User: The target is the E3 ubiquitin-protein ligase RKP from Arabidopsis thaliana, and the binder is a nanobody.

Target sequence: KLHGDLDVSVSQREGISVVHHGVGPPIVGLEEFSICGDIRIVKPPLVLESLALFSSARANACIWKGKWMYEVALETSGIQQLGWATLACPFTDQKGVGDADDSYAFDGRRVSKWNKEAEPYGQSWVAGDVIGCCIDLNCDEIYFYRNGVSLGAAFTGIRKLGPGFGYYPAISLSQGERCELNFGAYPF

Starting design: QVQLQESGGGLVQAGGSLRLSCTTSGFDFLHYAFSWFRQAPGEEREFVGAISWSGGETDYADSVKGRFTISRDNAKNTFYLQMNSLKTEDTAVYYCAADRAHEYTSPSEYVYWGQGTQVTVSS

How does this design sit on RKP?

Expert: The structures and effects on binding described here all come from computation, not experiment. Numbering is sequential along each chain, with no antibody scheme.

In the binder's CDR1, Asp28 and Tyr32 meet RKP's Gln94, while His31 hydrogen-bonds to RKP's Asp99 and Arg110. Trp53 of CDR2 lies against a patch around the target's Trp114. In CDR3, Arg100 forms a salt bridge with RKP's Asp99, Ala101 and His102 touch its Ile79 and Arg109 respectively, and Val111 and Tyr112 cover its Leu53.

User: What does A101N do to the CDR3 alanine resting on RKP's Ile79?

Expert: It is predicted to weaken binding. Asn101 keeps that contact and hydrogen-bonds to the target's Ser174, but the binder's His31, Arg100 and His102 lose hydrogen bonds. Accommodating the amide probably shifts these residues.

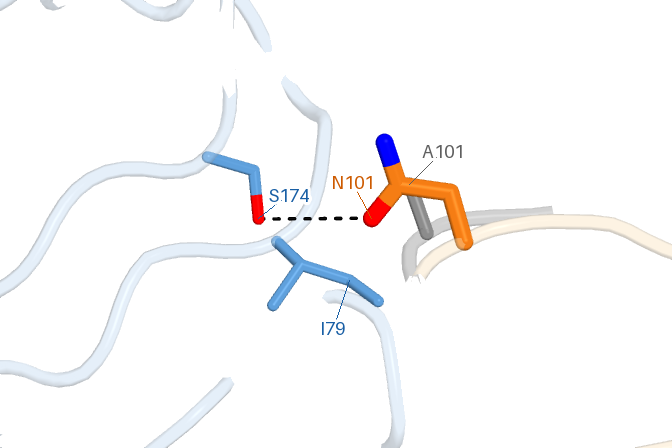
A101N beside RKP's Ile79 and Ser174, with the old side chain gray, the new one orange and target residues blue. Each close-up shows one of several predicted models, with close polar atoms joined by dashes; some don't hold up in repeat predictions, and the text doesn't count them.

User: And A101K, at the same alanine?

Expert: Predicted affinity is about unchanged, so the start remains the current lead. Lys101 trades RKP's Ile79 for Gln175, hydrogen-bonding to its backbone. The binder's Leu30 and Trp53 gain contacts while its His102 and Tyr112 lose some, so gains and losses may cancel.

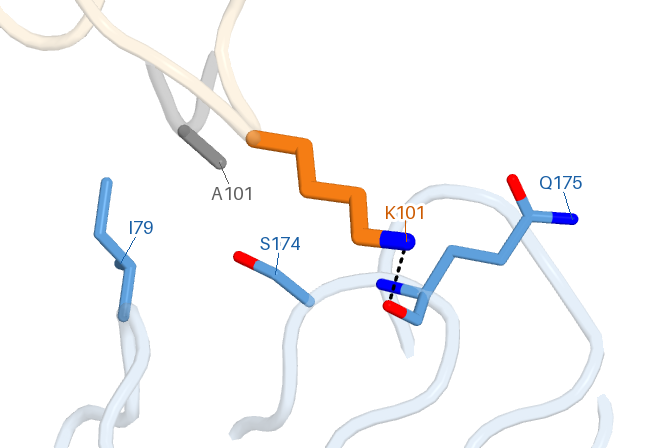
A101K with RKP's Ile79, Ser174 and Gln175.

User: What about a ring there, with A101F?

Expert: The predicted effect is negative. This design cannot be placed reliably on RKP, so crowding by the rigid ring is only a possible explanation.

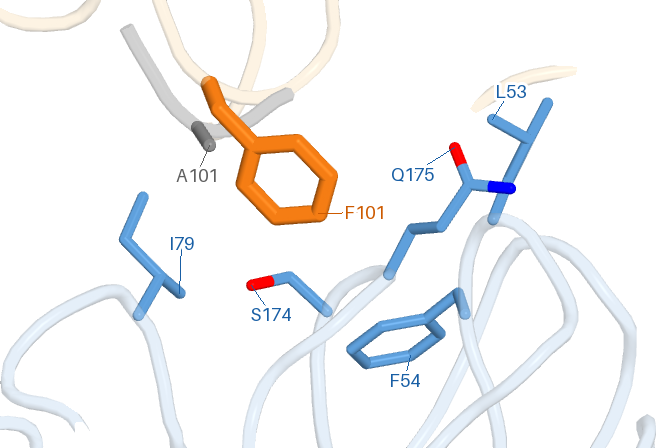
A101F with RKP's Leu53, Phe54, Ile79, Ser174 and Gln175.

User: A101G removes the methyl group that touches the target's Ile79. What follows?

Expert: Predicted affinity increases, and this design becomes the current lead. Gly101 only grazes RKP's Ile79 and Arg110. The binder's His102 now rests against that isoleucine, giving up its hydrogen bond to RKP's Arg109. Glycine's small size or backbone freedom may let the loop settle better.

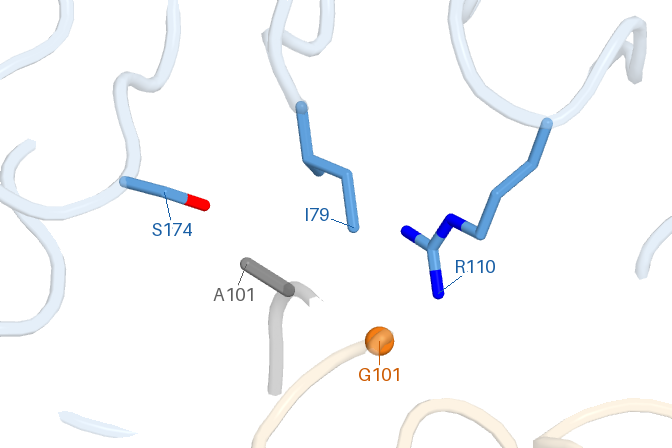
A101G with RKP's Ile79, Arg110 and Ser174.

User: With Gly101 carried forward, how does Y112S fare? That tyrosine lies against RKP's Leu53.

Expert: It is expected to hurt greatly. Ser112 has no lasting contact with the target. Although the binder's His102 regains its hydrogen bond, its Arg100 loses the salt bridge to RKP's Asp99 and hydrogen bonds to RKP's Gln81 and Gln94. The ring likely both covers the leucine and steadies CDR3.

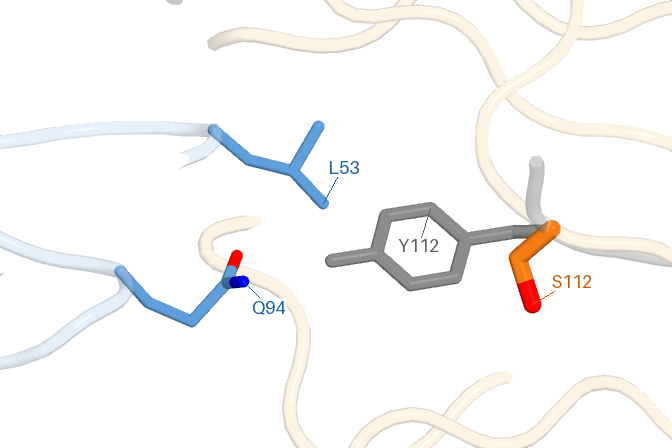
Y112S with RKP's Leu53 and Gln94.

User: In CDR2, Trp53 contacts the target's Arg110, Trp114 and Ala118. What happens with W53L?

Expert: The design is predicted to bind far more weakly, and no dependable bound arrangement emerges. Leucine is hydrophobic too, but presumably cannot replace a broad, flat ring against arginine and tryptophan.

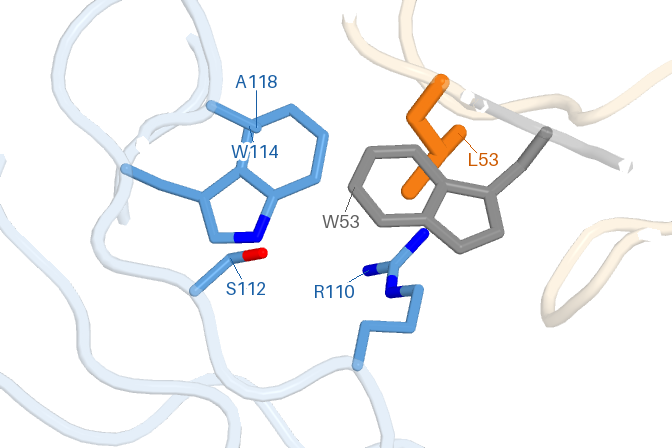
W53L with RKP's Arg110, Ser112, Trp114 and Ala118.

User: Back at the tyrosine on RKP's Leu53, what about Y112F?

Expert: This substitution is predicted to strengthen binding, and it joins A101G in the current lead. Phe112 covers the same leucine, so the contacts do not explain the gain. Perhaps the hydroxyl is costly to bury beside a nonpolar side chain.

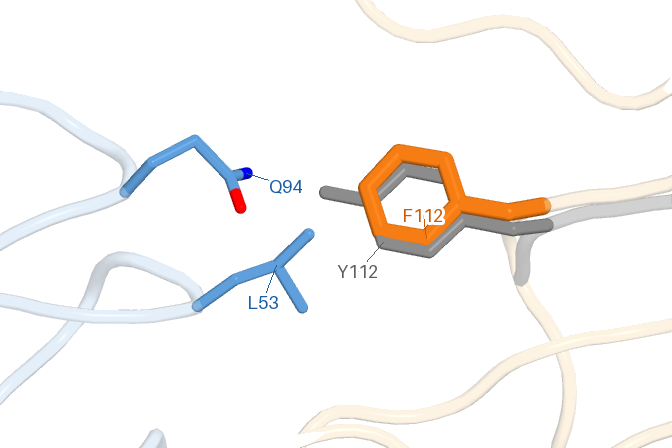
Y112F with RKP's Leu53 and Gln94.

User: The binder's His102 now touches RKP's Ile79 and Arg109. How does H102W compare?

Expert: Predicted affinity decreases. Trp102 stays against the arginine but leaves the isoleucine. In CDR1, Asp28 also loses its packing against RKP's Gln94, and Leu30 parts from RKP's Glu117. The double ring may be too bulky to sit as histidine does.

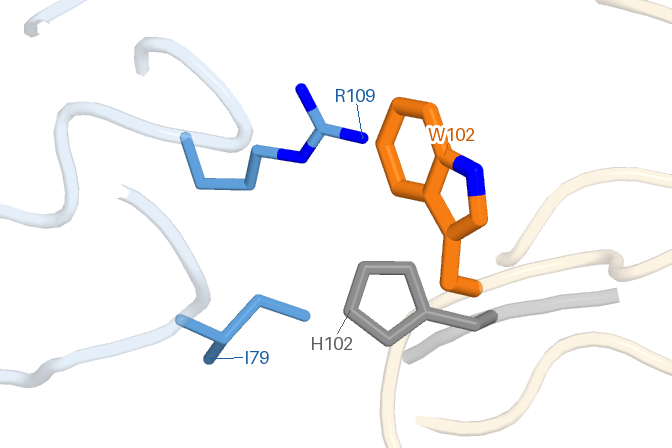
H102W with RKP's Ile79 and Arg109.

User: What if F112I replaces the phenylalanine on the target's Leu53?

Expert: The predicted effect is strongly negative, so Phe112 stays. Ile112 makes no consistent contact with RKP, the same CDR1 contacts disappear, and the binder's Arg100 loses its hydrogen bond to RKP's Gln81. Together with serine, this suggests that the position needs an aromatic ring's reach and shape, beyond hydrophobicity alone.

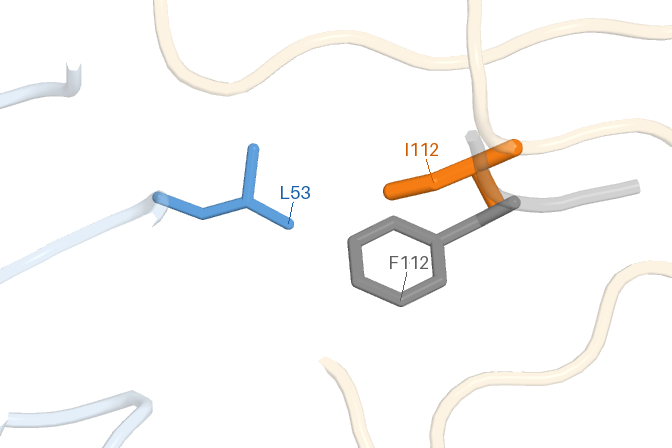
F112I with RKP's Leu53.

User: And H102Y, at the histidine beside RKP's Ile79 and Arg109?

Expert: It is expected to help, and the current lead now carries A101G+H102Y+Y112F. Tyr102 keeps both contacts and adds a hydrogen bond to the isoleucine's backbone. A single ring tipped with a hydroxyl seems to fit where tryptophan does not, while reaching a polar partner.

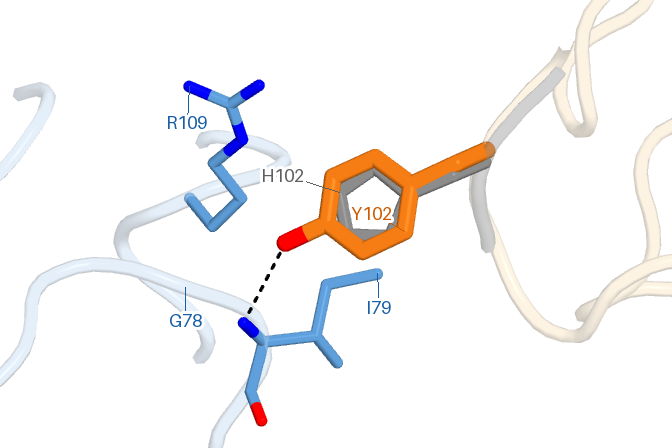
H102Y with RKP's Gly78, Ile79 and Arg109.

User: In CDR1, Leu30 leans on the target's Glu117. What does L30H do?

Expert: It is predicted to weaken binding considerably. His30 touches RKP's Trp114 and Glu117, hydrogen-bonding to the latter, and the binder's Tyr102 gains a hydrogen bond to RKP's Arg109. However, the binder's Asp28 and Val111 lose their packing against RKP's Gln94 and Leu53 respectively. These changes do not readily explain so large a drop, though the new bonds may not repay the cost of shedding water.

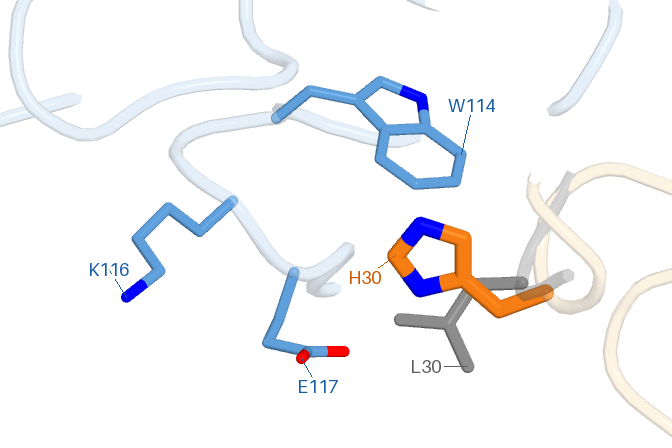
L30H with RKP's Trp114, Lys116 and Glu117.

User: The binder's Asp28 lies against RKP's Gln94, with a backbone hydrogen bond. It also forms a salt bridge with RKP's Lys95 and sits near the like charge of RKP's Asp99. How about D28R?

Expert: Predicted affinity decreases sharply, and the binder's placement is too uncertain to describe. Reversing the charge probably turns attraction to the lysine into repulsion, outweighing any relief near the aspartate.

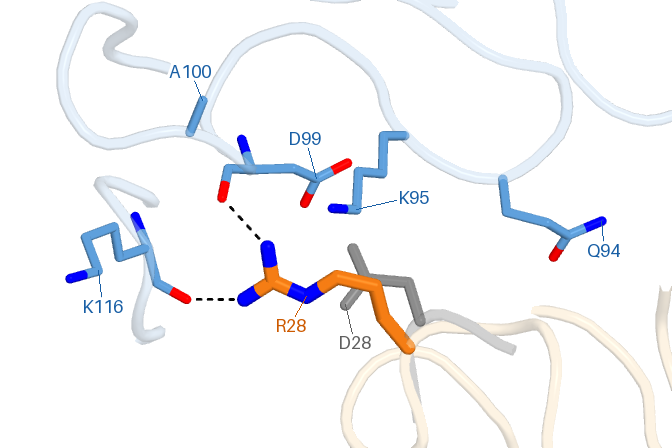
D28R with RKP's Gln94, Lys95, Asp99 and Lys116.

User: W53E changes the tryptophan on RKP's Arg110, Trp114 and Ala118. What is predicted?

Expert: This design is predicted to bind much more weakly, with no trustworthy model of the complex. Glutamate could in principle pair with the arginine, but like leucine it lacks the aromatic face this patch appears to prefer.

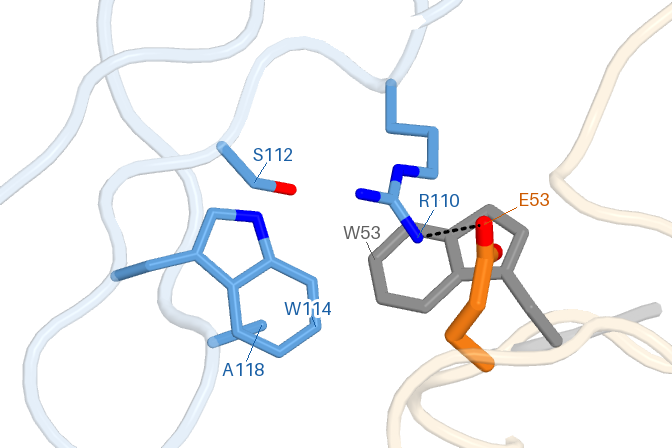
W53E with RKP's Arg110, Ser112, Trp114 and Ala118.

User: What of G101W, where the glycine just brushes the target's Ile79 and Arg110?

Expert: The substitution is expected to hurt badly. Trp101 contacts RKP's Ile79, Arg109 and Arg110, but the binder's Arg100 loses its links to RKP's Gln81 and Asp99, and the binder's Leu30 leaves RKP's Glu117. The bulk likely displaces more valuable interactions, whereas the flexible lysine can find room elsewhere.

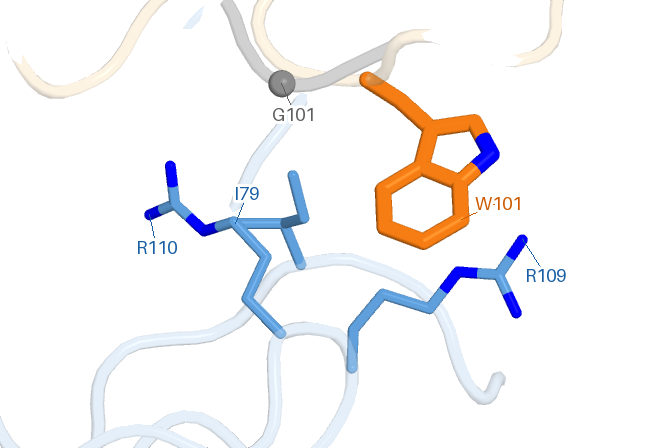
G101W with RKP's Ile79, Arg109 and Arg110.

User: Which design ranks highest?

Expert: A101G+H102Y+Y112F, which is predicted to bind far more tightly than the start and has a confidently modelled interface.

Its sequence: QVQLQESGGGLVQAGGSLRLSCTTSGFDFLHYAFSWFRQAPGEEREFVGAISWSGGETDYADSVKGRFTISRDNAKNTFYLQMNSLKTEDTAVYYCAADRGYEYTSPSEYVFWGQGTQVTVSS

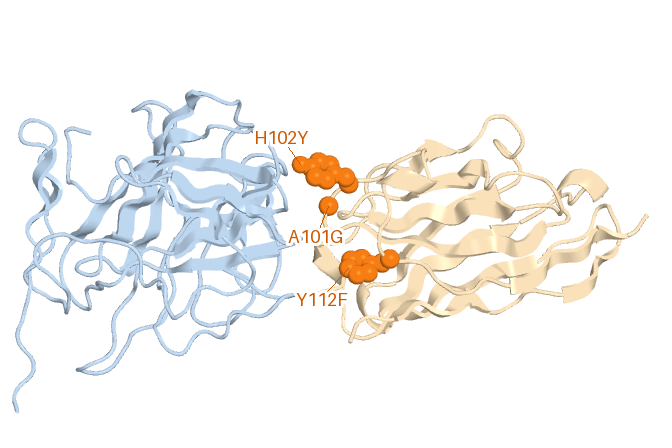
The whole final complex, with RKP pale blue, the binder pale orange and side chains that differ from the start as orange spheres.

User: What does RKP want from a binder?

Expert: The predictions favor aromatic side chains at three binder positions: tryptophan at 53 against RKP's Arg110 and Trp114, tyrosine at 102 against its Ile79 and Arg109, and phenylalanine at 112 against its Leu53. They also prefer glycine at 101, aspartate at 28 beside RKP's Lys95, and leucine over histidine at 30. The binder's His31, Tyr32 and Arg100 supply modelled polar contacts around RKP's Gln94 and Asp99, though no substitution tests them directly.

The predictions argue against removing the rings at binder positions 53 and 112, and against arginine at 28, tryptophan at 102, or asparagine or an aromatic at 101. A new contact is best judged by what it does to the whole interface, since several designs gain one locally while their predicted affinity decreases.